Engineer: Which surface of the target does the binder cover?

Analyst: The target is small ribosomal subunit protein uS7c from Chloropicon. The binder lies along a helix that runs from basic residues through tyrosines to glutamates, and over a neighbouring hydrophobic loop.

Engineer: Here is the target sequence: MPRKKSARTLKREVKPDPVFQSVTIQALVNHVLKNGKKRLAYRIVYGAMEQIETQTEQSPLEIVEKAIQNATPSTLVKAKRVRGSTYQTPNTLDPQRGRSFAIRWILQSARSRAGKGMVSKLSQELLDASRQLGGAVKRRDEMHRMAESNRRN

And this is the starting binder: EEEEEEEEEEEENEQNELLDVILGYFRRLLRRLRRRFRRLGRASVRVLRRAIRYIRRVLKNTTNRKRRRAFRRVLRLFRRLLRAVERRLRQ

Structure prediction before any mutation:
């Protein structure tokens, strides 16, 4: 049964989703979540996964995992201020932080898509990302190019 | 005391609503797979086995009697479809 003790600390850890038992899917749900509407967040993510399954006839979990993997950066540039000047400095990310960026970029790109309904926009962005396309992968590639161009050794 | 009882009731309602979302997902998946029956191959066997595994896990953690009955019915239908697909693929 639920406990109240240390709930603040436990809330920082992501529990797996109830259908696929995937921390990744739960993280996606948590990022979709608005105004405490958990049911809506789950309907959006599971609805997008349903559209992916309908369109591809493949495991939607595998498609979503591939999409996030493809959008995951290993390096970003970070603005660093030295003596009043601002420089772009390469910053290597651990895999978990990289996955968080991928999820945010996927949702941002999905939201900016033309069309109706978050379910369809999210499913299309996930499909595109799984194929190395779409706005999230584009954003990851841009960050990698910036990081490479600013590397000094 | 009253806040704790309200929190437990709200958590139970949220869990039941989530179970309804999950049940809907699997019912719709089952309908789609039945419509595609003649096209189902080895990849579909993997999808069916995963669905059965997921539903069994949901049942293990669900206490609501009405929802347990609904999930058991859906589980039976997934198993029946899996057996039918496996029979067809052996031919």
């Amino acid at each position: 049964m639920p406990r109240k003790k240390s709930a603040r600390t436990l809330k920082r850890e992501v529990k797996p989703d109830p259908v696929f038992q995937s921390v990744t899917i739960q993280a996606l749900v948590n990022h979709v979540l608005k105004n405490g509407k958990k049911r809506l967040a789950y309907r959006i993510v599971y609805g997008a996964m349903e559209q992916i399954e309908t369109q591809t006839e493949q495991s939607p979990l595998e498609i979503v995992e591939k999409a996030i993997q493809n959008a995951t950066p290993s390096t970003l540039v970070k603005a660093k201020r030295v003596r009043g000047s601002t420089y772009q400095t390469p910053n290597t990310l651990d895999p978990q932080r990289g996955r968080s960026f991928a999820i945010r970029w996927i949702l941002q790109s999905a939201r900016s898509r033309a069309g109706k309904g978050m379910v369809s926009k999210l499913s299309q962005e996930l499909l595109d990302a799984s194929r190395q396309l779409g706005g999230a992968v584009k954003r990851r590639d841009e960050m990698h190019r910036m990081a490479e161009s600013n590397r000094r050794n | 005391e009253e806040e704790e009882e309200e929190e437990e009731e709200e958590e139970e309602n949220e869990q039941n609503e989530l179970l309804d979302v999950i049940l809907g997902y699997f019912r719709r998946l089952l309908r789609r797979l039945r419509r595609r029956f003649r096209r189902l191959g080895r990849a579909s066997v993997r999808v069916l086995r995963r669905a059965i595994r997921y539903i069994r896990r949901v049942l293990k953690n669900t206490t609501n009697r009405k929802r347990r009955r609904a999930f058991r019915r859906v589980l039976r239908l997934f198993r029946r479809l899996l057996r039918a697909v496996e029979r067809r693929l052996r031919q």

What are the comparisons based on?

Analyst: The structures and the effects of mutations all come from calculation, with no experiment behind them. Each design is compared with the baseline, the best binder up to that point.

Engineer: What does E14Y do, in the binder's first helix?

Analyst: Predicted affinity is lower. The binder's Glu14 forms a salt bridge with the target's Lys38, which the neutral tyrosine only grazes. The lost charge pairing is a likely cause, though the binder also shifts and rearranges its packing further along the helix.

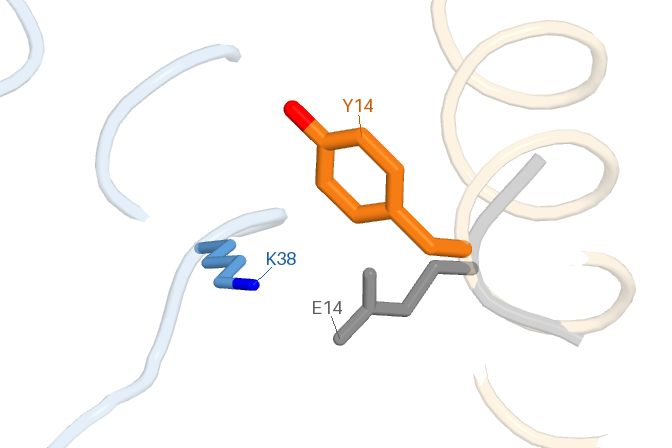
E14Y beside the target's Lys38, with the old binder overlaid on the new pose, the old side chain in gray, the new in orange and target residues in blue. Dashes in these pictures mark polar contacts in a single prediction; some don't hold up in repeat predictions, and the text doesn't count them.

Engineer: And E7R together with R28Y?

Analyst: Computed binding goes down sharply. In the baseline, the binder's Glu7 just brushes the target's Lys4, while its Arg28 pairs with the target's Glu50. Both mutations remove a charge complementary to the target, but the new complex cannot be placed reliably, so there are no contacts to explain the drop.

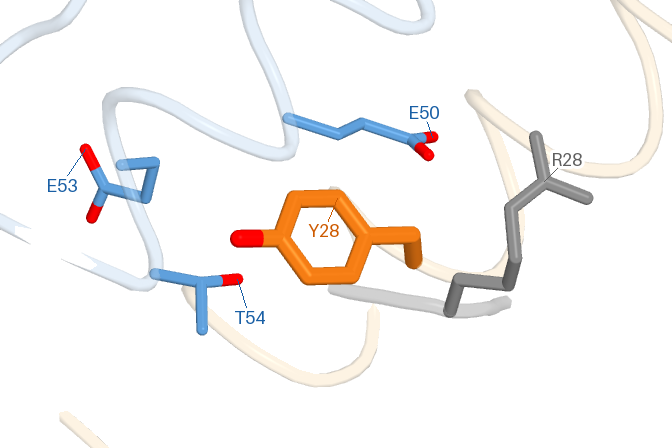
R28Y with the target's Glu50, Glu53 and Thr54.

Engineer: What about Y54R, in the second helix?

Analyst: Predicted affinity increases, and this design becomes the baseline. The binder's Tyr54 rests against Val19 and Phe20 in the target's loop. Arginine keeps that packing and adds a salt bridge to the target's Glu53, so its long stem and charged tip probably both suit the site. As the pose adjusts, the binder's Tyr25 also hydrogen-bonds to Glu53, while its Arg28 lets go of the target's Glu50.

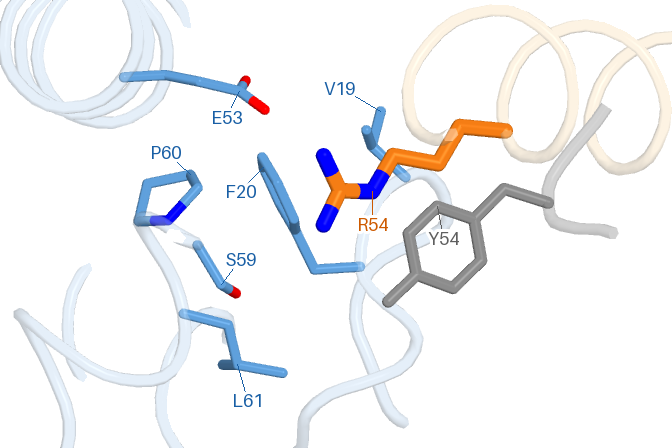
Y54R among target residues including Val19, Phe20 and Glu53.

Engineer: How does Y25H compare, in the middle of the first helix?

Analyst: Predicted affinity is much lower. The binder's Tyr25 packs against the target's Phe20, Tyr46 and Glu50, besides bonding to Glu53. Histidine keeps only Tyr46, which suggests that the smaller, more polar ring underfills the site. The binder's Ser44 and Val47 also lose their hold on the target's Glu57.

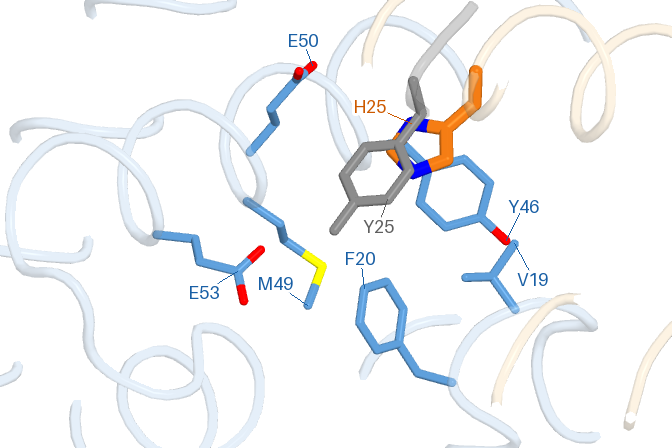
Y25H with nearby target residues including Phe20, Tyr46, Glu50 and Glu53.

Engineer: What happens with L18M and R54I?

Analyst: Computed binding goes down. At binder position 18, methionine touches the target's Pro18 and Tyr42 just as leucine does. Isoleucine at 54 keeps the target's Val19 but loses Phe20 and the salt bridge to Glu53. That looks like the costlier mutation, although the pose moves and the two effects cannot be separated.

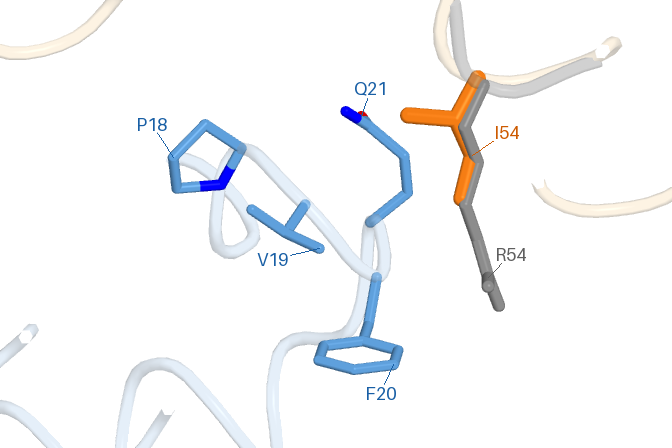
R54I near the target's Pro18, Val19, Phe20 and Gln21, with the old binder overlaid on the new pose.

Engineer: And L18F alone?

Analyst: Predicted affinity decreases steeply. The binder's Leu18 sits against the target's Pro18 and Tyr42, and with phenylalanine no dependable pose emerges. A rigid, bulkier ring may fit poorly there, but no modelled contacts confirm that.

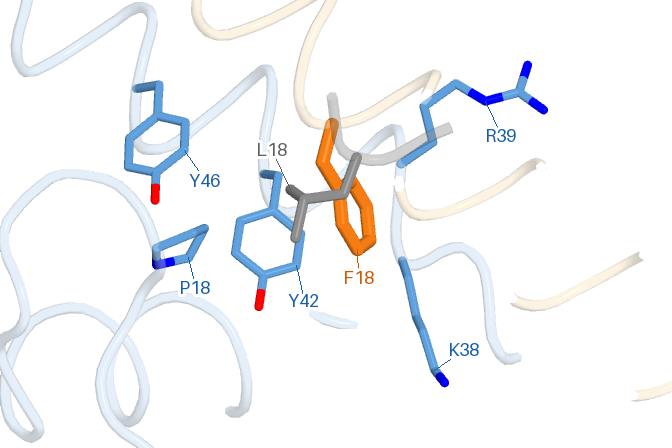
L18F with target residues including Pro18, Tyr42 and Tyr46.

Engineer: What comes of E10K with Y25F?

Analyst: Computed binding goes up, so both mutations join Arg54 in the baseline. Binder position 10 has no lasting contact before or after. Phe25 gives up the tyrosine's hydrogen bond to the target's Glu53, keeps Phe20, Tyr46 and Glu50, and adds Val19. In the shifted pose, the binder's Arg28 replaces its Arg32 as the partner of Glu50. A purely hydrophobic ring plausibly suits this site, though Y25F cannot be credited apart from E10K.

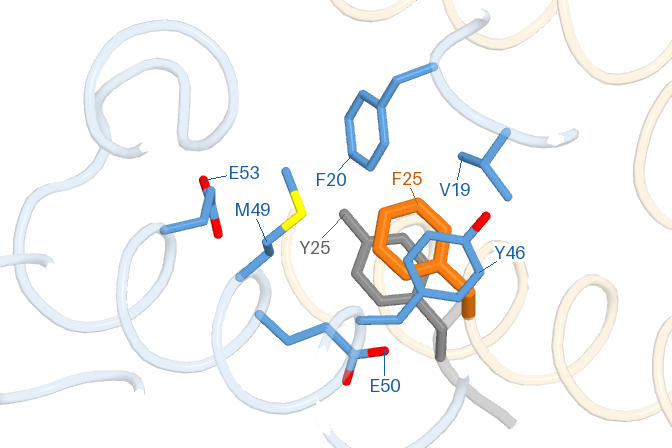
Y25F among target residues including Val19, Phe20, Tyr46 and Glu50.

Engineer: How about R36N with A51T?

Analyst: There is a large decrease in predicted affinity. The binder's Arg36 forms salt bridges with the target's Glu53 and Glu57, and the short, neutral asparagine holds neither. Binder position 51 makes no stable contact as alanine or threonine. The pose shifts and the binder's Arg39 also releases Glu57, so weaker pairing with this acidic patch may contribute.

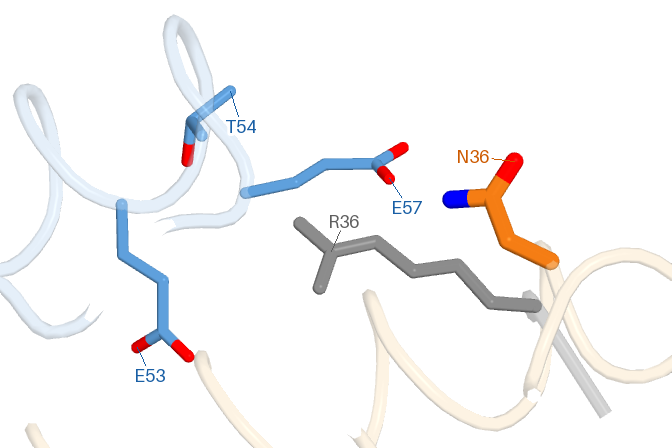
R36N with the target's Glu53, Thr54 and Glu57.

Engineer: What does F25W do?

Analyst: Predicted affinity is far lower. Tryptophan retains the target partners of the binder's Phe25, namely Val19, Phe20, Tyr46 and Glu50, and reaches Met49 as well. The contacts therefore do not explain the loss. The larger ring may be awkward to accommodate, and touching more of the target need not mean fitting it better.

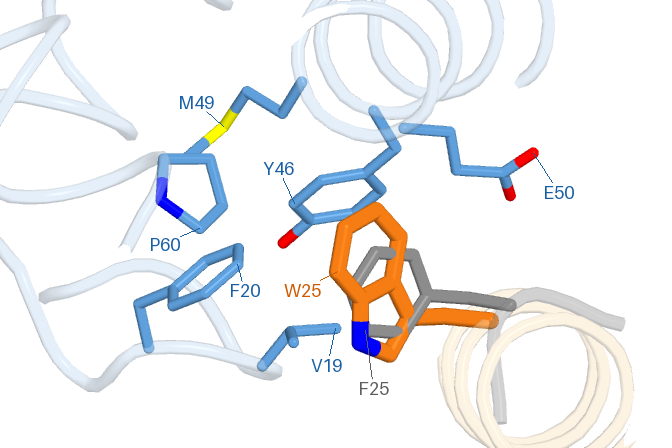
F25W among target residues including Phe20, Tyr46, Met49 and Glu50.

Engineer: And L18R combined with I22F?

Analyst: Computed binding goes down a long way. The binder's Arg18 still touches the target's Pro18 and hydrogen-bonds to the backbone of Pro16, but loses the leucine's packing on Tyr42. Phe22 meets the target's Pro18 and Val19, as isoleucine does. The binder shifts, bringing its Arg28 close to the like-charged Arg43 of the target. Added charge and bulk may both disturb this hydrophobic patch.

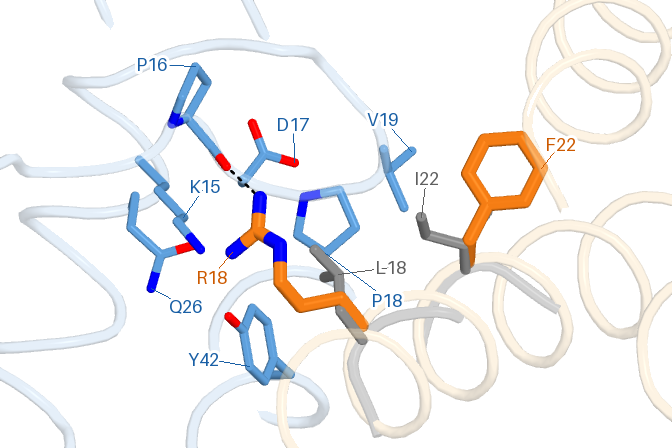
L18R and I22F near target residues including Pro16, Pro18, Val19 and Tyr42, with the old binder overlaid on the new pose.

Engineer: What is the effect of E14K and E17R?

Analyst: Predicted affinity decreases. In this baseline the binder's Glu14 only skims the target's Lys38, and lysine makes no persistent contact. Arg17 lies against the target's Arg39, as the glutamate does, but now sets positive charge beside positive charge. Repulsion from this basic end of the target helix is a reasonable explanation.

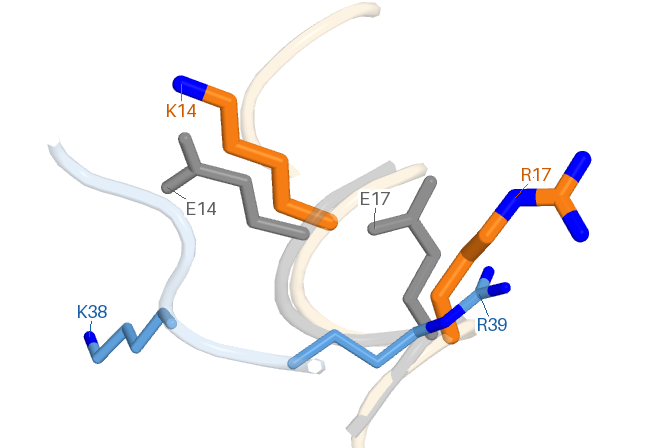
E14K and E17R with the target's Lys38 and Arg39.

Engineer: What if R36N is paired with A51N?

Analyst: Computed binding is about unchanged, and the baseline stays. Binder position 36 again loses its salt bridges to the target's Glu53 and Glu57, but Asn51 makes a hydrogen bond to Glu53 that alanine cannot. This design differs from the much poorer R36N and A51T pair only at position 51. Asparagine is therefore favored over threonine in that setting, and may offset the missing arginine.

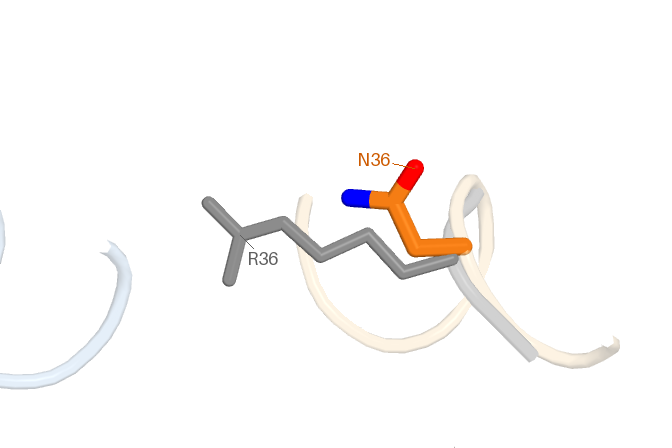
R36N, with the old binder overlaid on the new pose and no target residue close enough to draw.

Engineer: And R32K with A51N?

Analyst: Predicted affinity is higher, and both mutations enter the baseline. The binder's Arg32 pairs with the target's Glu53, whereas Lys32 pairs with Glu50 and packs against Glu50 and Thr54. Asn51 again hydrogen-bonds to Glu53, this time with Arg36 still present. In the altered pose, the binder's Ala43 and Ser44 engage the target's Glu57, while its Phe25 and Phe26 leave Val19. The acidic patch may be better served this way, but neither mutation is isolated.

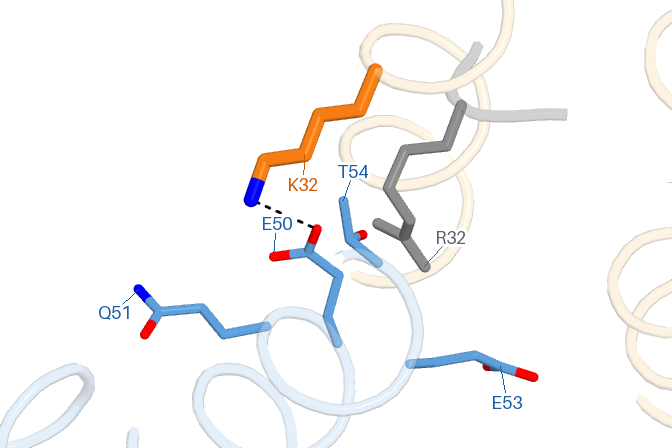
R32K with the target's Glu50, Gln51, Glu53 and Thr54.

Engineer: What does E1R do, at the start of the binder?

Analyst: It leaves predicted affinity essentially level, and is not kept. Neither glutamate nor arginine settles against the target there, so the reversed charge presumably has little to act on.

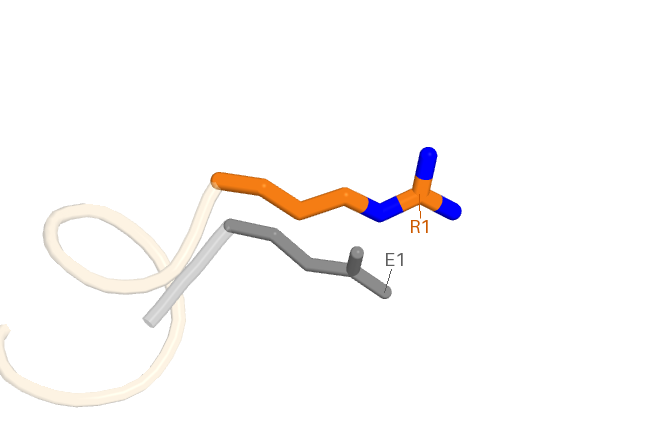
E1R, with no target residue near enough to be drawn.

Engineer: How do F25V and R36I fare together?

Analyst: Computed binding goes down heavily. Valine at binder position 25 keeps the target's Tyr46 but no longer reaches Phe20 or Glu50. Isoleucine at 36 loses the arginine's salt bridge to the target's Glu57 and its hydrogen bond to the backbone of Thr54. Both side chains seem too short for these roles, and either could account for much of the loss.

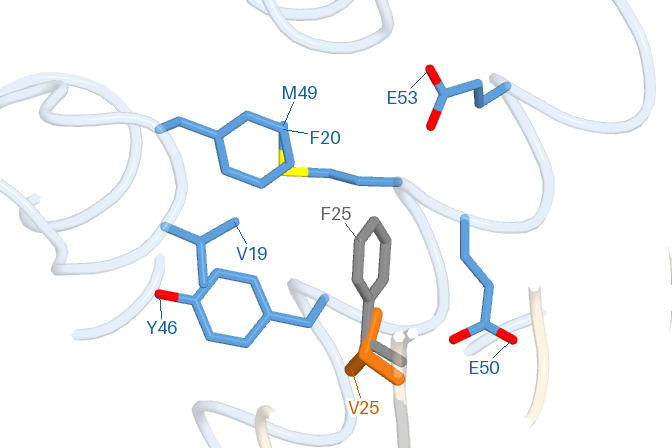
F25V with target residues including Phe20, Tyr46 and Glu50.

Engineer: What about E1D plus E3T?

Analyst: Predicted affinity hardly moves, so the baseline stands. Both positions are at the binder's N-terminal end and have no consistent contact with the target, before or after mutation.

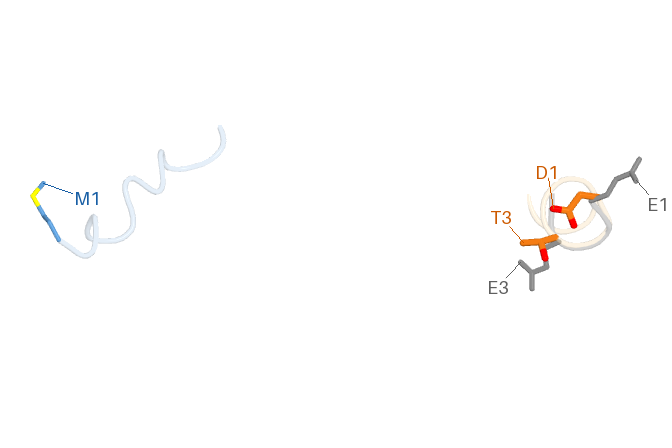
E1D and E3T with the target's Met1.

Engineer: What does L18F do on the present baseline?

Analyst: Predicted affinity is lower. This time the complex can be placed, and the binder's Phe18 packs against the target's Pro18 and Tyr42, as leucine does. Elsewhere the binder's Val58 leaves the target's Val19, while its Phe25 picks up Met49. These contacts offer no clear cause, but leucine is preferred to phenylalanine on both baselines.

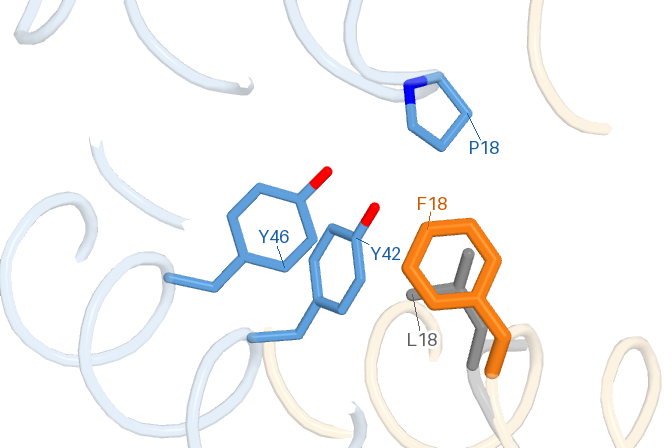
L18F with the target's Pro18, Tyr42 and Tyr46.

Engineer: And R57M, in the second helix?

Analyst: Computed binding stays roughly the same, and the mutation is not carried forward. The binder's Arg57 packs against the target's Gln21 and hydrogen-bonds to the backbone of Val19. Methionine keeps only the packing, which suggests that the hydrogen bond adds little.

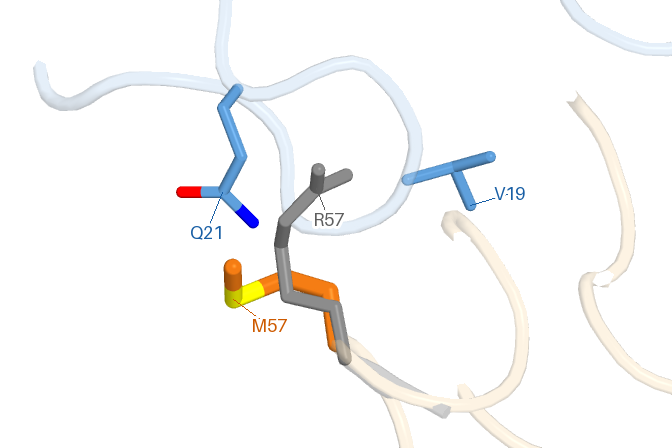
R57M with the target's Val19 and Gln21.

Engineer: Which design is best overall?

Analyst: The one carrying E10K, Y25F, R32K, A51N and Y54R. Its predicted affinity is much higher than the starting binder's, and its interface is modelled with confidence.

Its sequence is: EEEEEEEEEKEENEQNELLDVILGFFRRLLRKLRRRFRRLGRASVRVLRRNIRRIRRVLKNTTNRKRRRAFRRVLRLFRRLLRAVERRLRQ

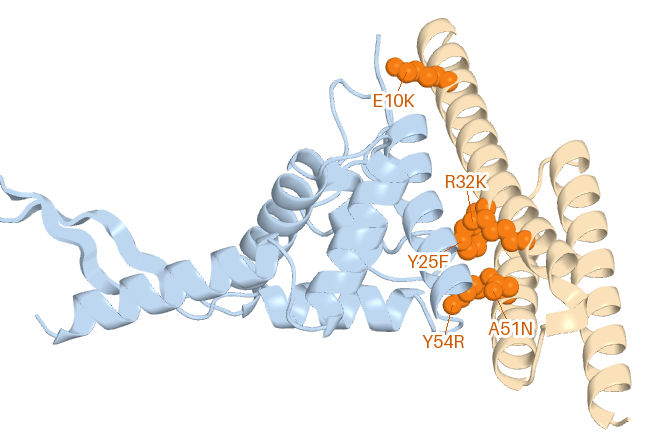
The whole final complex, with the target in pale blue, the binder in pale orange and side chains that differ from the start as orange spheres.

Engineer: So what does this target want from a binder?

Analyst: The predictions favor a hydrophobic centre with complementary charges on either side. The binder's Leu18, Val21, Ile22 and Phe25 form that centre, covering the target's Pro18, Val19, Phe20, Tyr42 and Tyr46. Position 18 does best with leucine, and position 25 with a six-membered aromatic ring.

At the acidic end, the target's Glu50, Glu53 and Glu57 appear to want positive charges and hydrogen-bond donors, supplied by the binder's Lys32, Arg36, Arg50, Asn51 and Arg54. Arg54 has the clearest support, and both packs on the loop and pairs with Glu53. At the basic end, the predictions favor keeping the binder's Glu14 and Glu17 near the target's Lys38 and Arg39.

The binder's N-terminal tip is tolerant, and position 57 accepts methionine. The predictions argue against phenylalanine at binder position 18, histidine or tryptophan at 25, positive charges facing the target's basic end, and giving up Arg36 without another partner for the acidic patch.